Nanobody replacements against the UPF0235 protein BEH94_00945

The starting design is a 123-residue nanobody that sets all three CDR loops against UPF0235 protein BEH94_00945, from unclassified Candidatus Altiarchaeales.

Target: MLEALKQSKSGTLIDIEVVPNSKKESMEYDSWTQRIKVKIKEPAVKGKANAGIIKKFTKLFGRCEIKIVSGNLSRKKTLLVSGGEVENISGILFNEIQRPEFSKQKPV

Starting nanobody: QVQLVESGGGLVQAGGSLRLSCAASGRTSGLAAMAWFRQAPGKEREFVAAVVLPSKTFYADSVKGRFTISRDNAKNTVFLQMNSLKPEDTAVYYCAASSILSAVTSPESYDYWGQGTQVTVSS

Numbering is sequential along each chain, with no antibody scheme. The binder's CDR3 runs alongside target residues E28 to W32, pairing backbones through binder S99 and L101, and also hydrogen bonds to target Q98 on a helix. CDR2 gathers around target F94, while CDR1 meets the target loop at S31 and W32. All structures and binding effects here are model predictions, so don't take them as experimental findings.

The first design makes the replacement R27→D in CDR1, where the arginine rests against target W32. The predicted effect is strongly unfavorable. No reliable pose emerges, but a short, negative aspartate is probably a poor substitute for a long, positive side chain beside an aromatic ring.

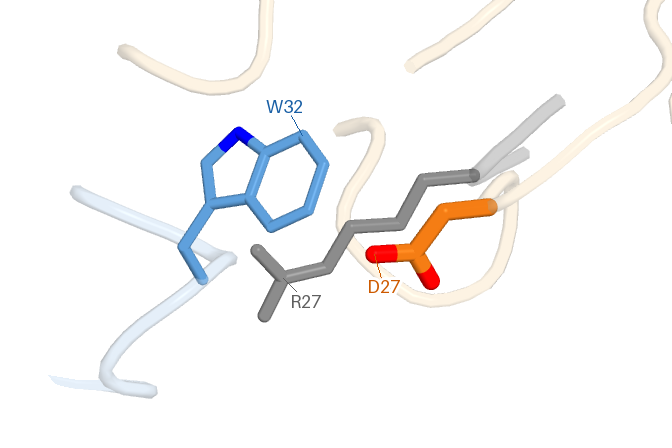
R27→D near target W32, with the old side chain in gray, the new one in orange and the target in blue. These views use one predicted model apiece and draw its polar contacts as dashes; the discussion ignores those that don't recur across predictions.

L31→K changes a CDR1 leucine that only grazes target S31. The modelled effect on binding is detrimental. The complex is too uncertain to read, and so faint an original contact does not explain the loss.

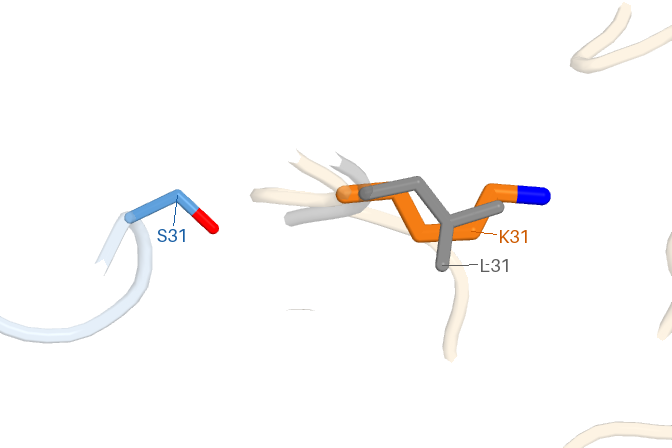
L31→K beside target S31.

S102→T adds a methyl group to a CDR3 serine whose backbone hydrogen bonds to target Q98. Built into the starting design, it is predicted to loosen binding greatly. There is no dependable pose to inspect, though branching so near the backbone may disturb the loop's shape.

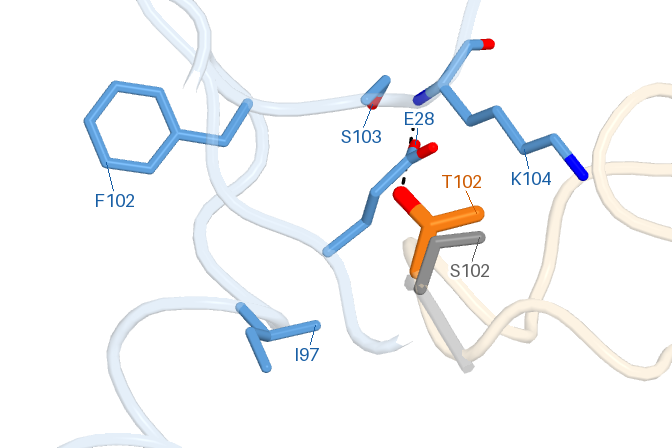
S102→T with target E28, I97, F102, S103 and K104.

The next design combines G30→K and A32→V in CDR1. The glycine's backbone hydrogen bonds to target S31, which the alanine just brushes. Predicted binding is much stronger, and this becomes the best design so far. Binder K30 keeps the backbone bond and lays its side chain against target S31 and W32, while binder V32 lightly touches target Y29 and S31. Binder S99 also trades its packing against target W32 for a hydrogen bond. Fuller coverage of the target loop probably helps, but neither replacement can be credited alone.

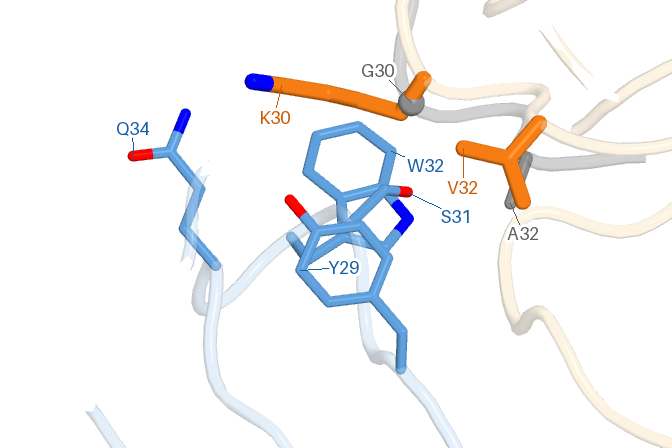
G30→K and A32→V with target Y29, S31, W32 and Q34.

With that pair carried forward, F58→N removes a CDR2 ring that leans on target F94. Computed binding is on par with the best design so far, so F58 stays. The asparagine makes no lasting target contact, but binder V32 now presses on target Y29 and binder L101 on target I97. Either these gains compensate or the ring contributes little.

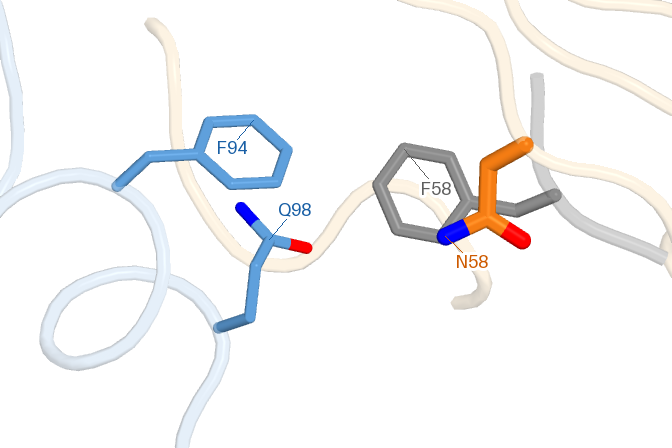
F58→N near target F94 and Q98.

S106→G strips the side chain from a CDR3 residue with no consistent target contact. The prediction shows essentially no effect, and the serine is kept. Glycine also stays clear of the target, which likely explains the indifference.

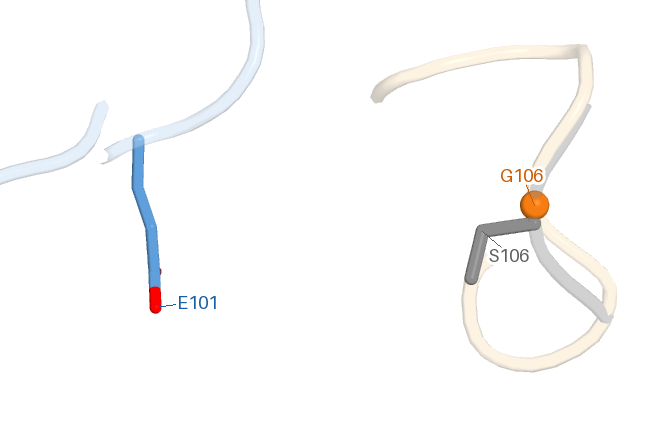
S106→G with target E101.

S102→Y puts a large aromatic at the CDR3 position whose backbone bonds to target Q98. The predicted effect is severely detrimental. The bond survives and the tyrosine even gains contact with target E28, so the contacts alone do not account for it. Since threonine also fares badly, this position may have room only for something small.

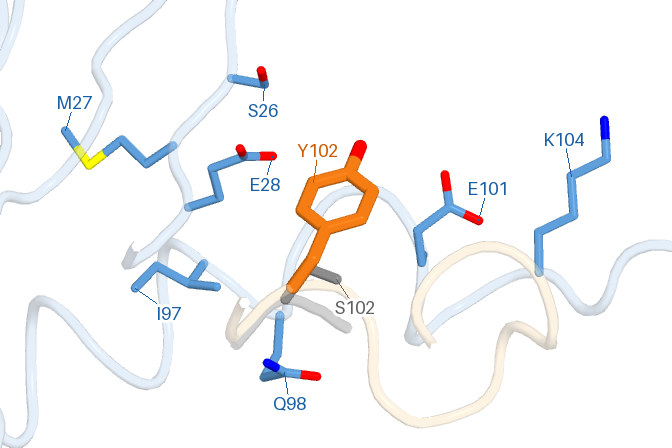
S102→Y among target residues including M27, E28, I97 and Q98.

V52→R replaces a CDR2 valine nestled against target F94. In the model it loosens binding sharply. No trustworthy pose results; presumably a long, charged side chain is hard to accommodate in this compact hydrophobic contact.

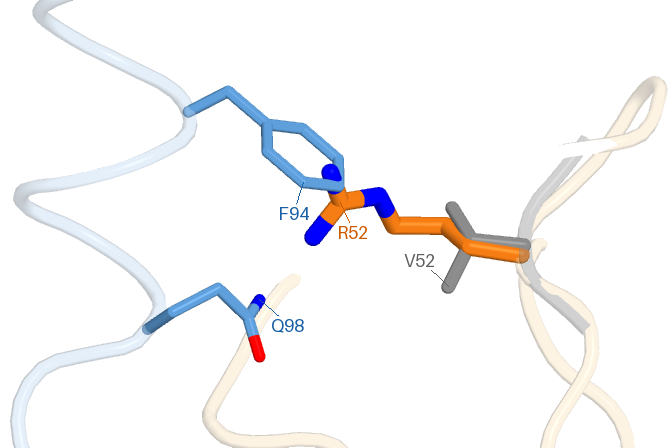
V52→R laid onto the earlier design's pose, with target F94 and Q98.

A103→L enlarges a CDR3 alanine that scarcely reaches target I97 and Q98. Binding is predicted to be stronger, and the leucine joins the best design so far. It sits against target Q98, suggesting that the extra reach turns a marginal contact into a useful one. Although glutamine has a polar tip, its methylene groups offer a surface for nonpolar packing.

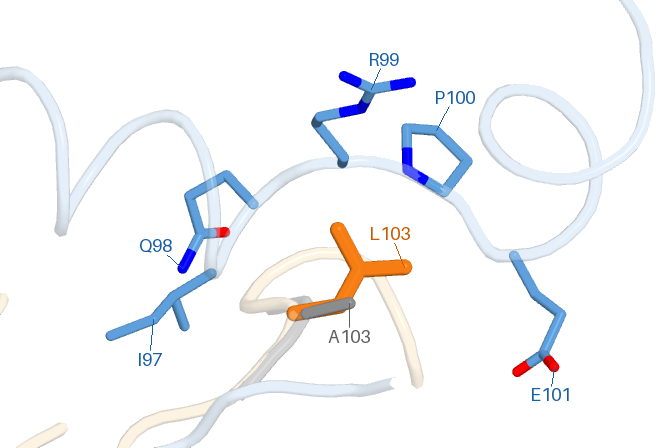
A103→L with target I97, Q98, R99, P100 and E101.

K30→W exchanges the CDR1 lysine that lies along target S31 and W32 and bonds to S31 through its backbone. Modelled binding is far worse than that of the best design so far. Tryptophan retains the bond and the contact with target W32, but no longer packs against S31. Target W32 also loses its contact with binder R27 and its hydrogen bond with binder S99, so the bulky ring seems to unsettle its neighbors.

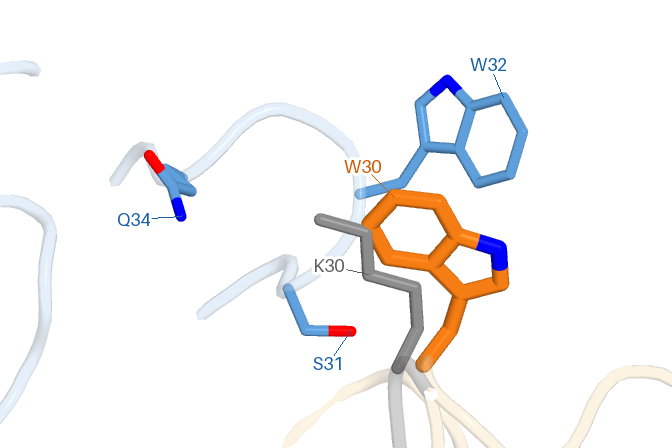
K30→W with target S31, W32 and Q34.

S106→T makes a branched residue of the CDR3 serine that sits off the interface. No real effect is predicted, and the replacement is not kept. Threonine finds no stable contact either, and together with the glycine result this suggests a position tolerant of small changes.

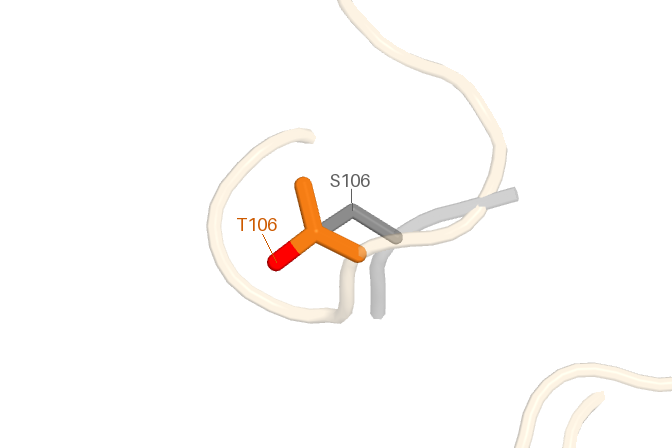
S106→T, with no target residue close enough to be drawn.

L101→F alters a central CDR3 residue, which pairs backbones with target Y29 and fits against target Y29, F94 and I97. The computed effect is neutral, so leucine stays. Phenylalanine holds all these contacts and extends to target Q98, while binder V32 settles against target Y29. The patch apparently accepts either hydrophobic side chain, with no reward for the added contact.

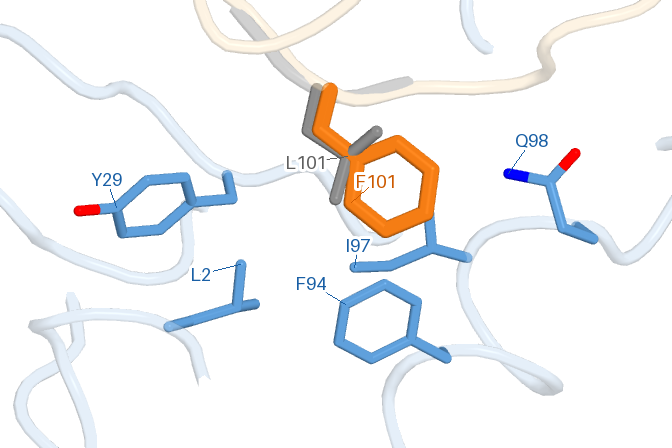
L101→F with target L2, Y29, F94, I97 and Q98.

I100→L shifts the branch point of a CDR3 side chain lying across target E28 and D30. It is predicted to loosen binding. Leucine touches the same residues, so the contacts give no explanation. One possibility is that isoleucine, being beta-branched, better supports an extended backbone beside the target strand.

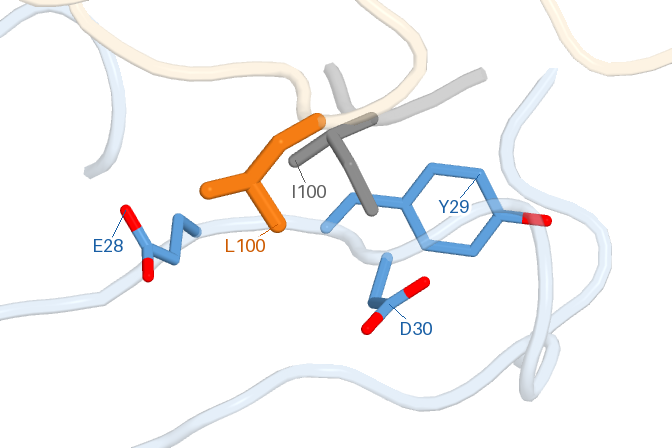
I100→L with target E28, Y29 and D30.

Another design pairs V32→L with L101→N. The CDR1 valine skims target Y29 and S31, while the CDR3 leucine bonds to the backbone of target Y29 and meets the Y29, F94 and I97 patch. Expected binding is much weaker, and the binder cannot be placed with confidence. A polar amide in that hydrophobic patch is a plausible cause, but the larger residue at binder position 32 could also contribute.

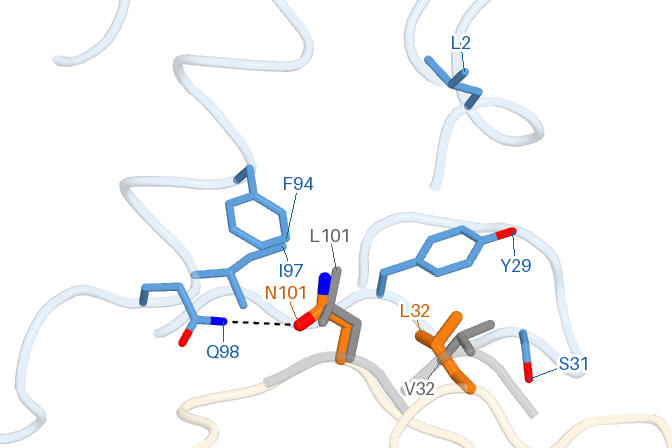
L101→N and V32→L with target L2, Y29, S31, F94, I97 and Q98.

S99→D and V104→T come together in CDR3. The serine makes backbone hydrogen bonds with target S31 and also bonds to target W32; the valine rests on target Q98 and bonds to it through the backbone. Predicted binding falls far below that of the best design so far. Aspartate keeps the serine's bonds and adds packing against W32, while threonine keeps its backbone bond and swaps packing for another hydrogen bond to Q98. The cost of pulling water off these groups may outweigh their contacts, though the two replacements cannot be separated.

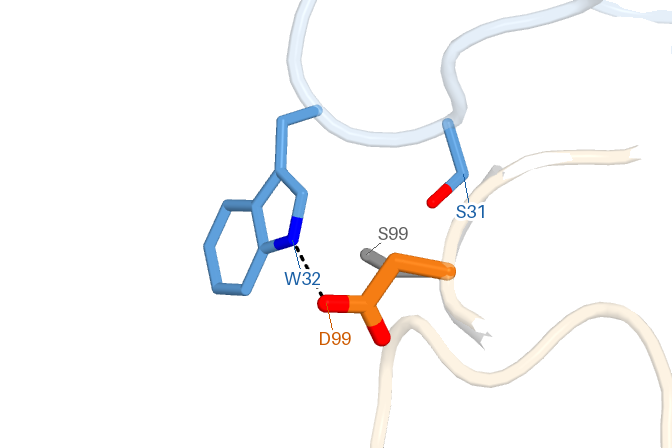
S99→D with target S31 and W32.

S99→R changes only that serine, the partner of target S31 and W32. The modelled effect is highly detrimental. Arginine keeps the backbone bonds and forms a salt bridge with target D30, but lies against W32 without hydrogen bonding to it. That lost bond cannot explain the aspartate design, which retains it. A preference for a small, uncharged residue here would fit both.

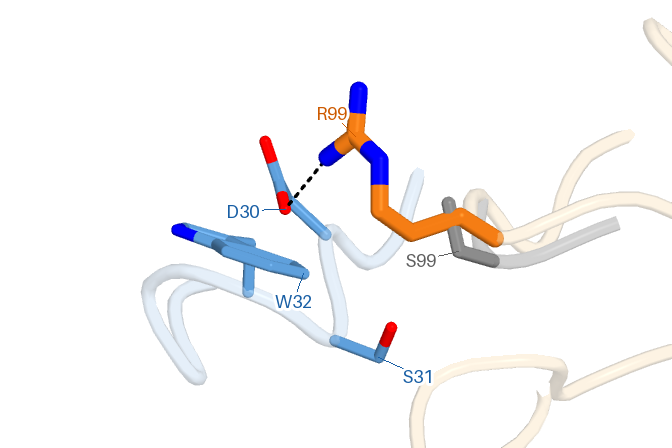
S99→R with target D30, S31 and W32.

K30→M removes the charge from the CDR1 side chain covering target S31 and W32, while keeping a similar shape. This loosens predicted binding. Methionine reproduces the lysine's contacts, yet binder R27 comes away from target W32, as it does in the tryptophan design. Lysine's charged tip may help arrange this corner of the interface.

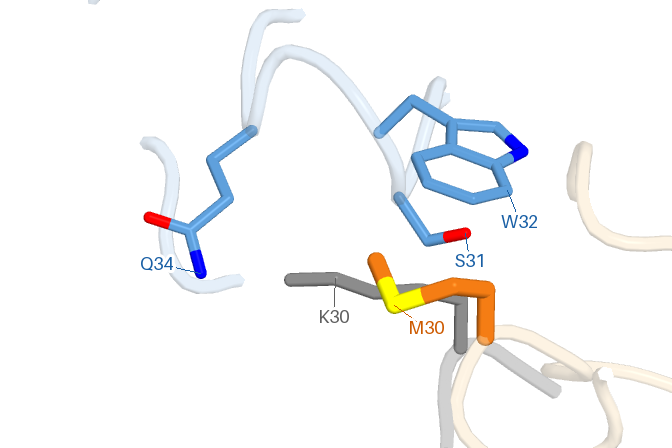
K30→M with target S31, W32 and Q34.

P54→K replaces a CDR2 proline in glancing contact with target M1. Computed binding is stronger, and the replacement is kept. The lysine has no persistent target contact of its own, but binder L53 now meets target L2, and binder V32 closes onto target Y29 and S31. The gain looks indirect, perhaps because removing proline's backbone constraint lets the loops settle.

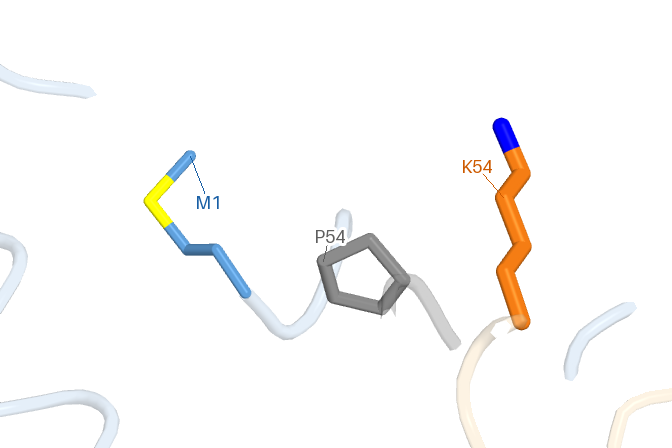
P54→K near target M1.

The best design overall carries G30→K, A32→V, P54→K and A103→L. It is predicted to bind far better than the start, and its interface is modelled with confidence.

Final nanobody: QVQLVESGGGLVQAGGSLRLSCAASGRTSKLVAMAWFRQAPGKEREFVAAVVLKSKTFYADSVKGRFTISRDNAKNTVFLQMNSLKPEDTAVYYCAASSILSLVTSPESYDYWGQGTQVTVSS

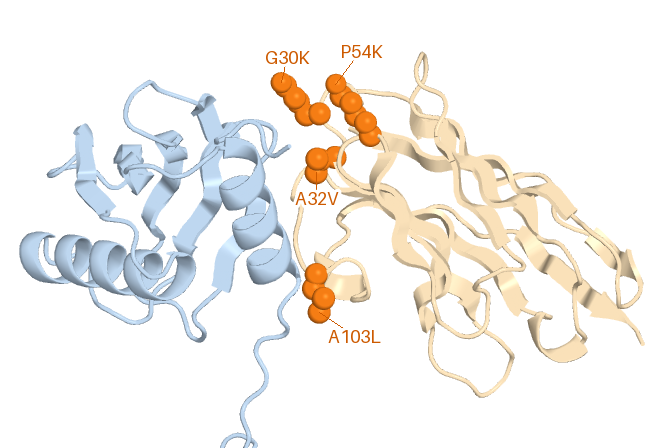
The whole final complex, with the target in pale blue, the binder in pale orange and side chains that differ from the start as orange spheres.

For this target, the predictions favor a CDR3 that pairs backbones with target Y29 and S31 through binder positions 101 and 99, and bonds to target Q98 through the backbone at 102 and 104. Within that loop they prefer small serines at 99 and 102, isoleucine over leucine at 100, leucine or phenylalanine at 101, and leucine over alanine at 103. Around target S31 and W32, they favor binder K30 together with V32. Binder R27 is worth keeping over aspartate, although it is not among the final design's clear contacts. Beside target F94, they favor a compact hydrophobic residue at binder 52, with lysine over proline nearby at 54. Binder positions 58 and 106 tolerate the replacements tried.

The predictions argue against extra bulk at binder 102, arginine at 52 or 99, tryptophan or methionine in place of K30, and the pairs V32→L with L101→N and S99→D with V104→T. An added contact, even a salt bridge, is not enough to improve predicted binding where a small side chain already seems to fit.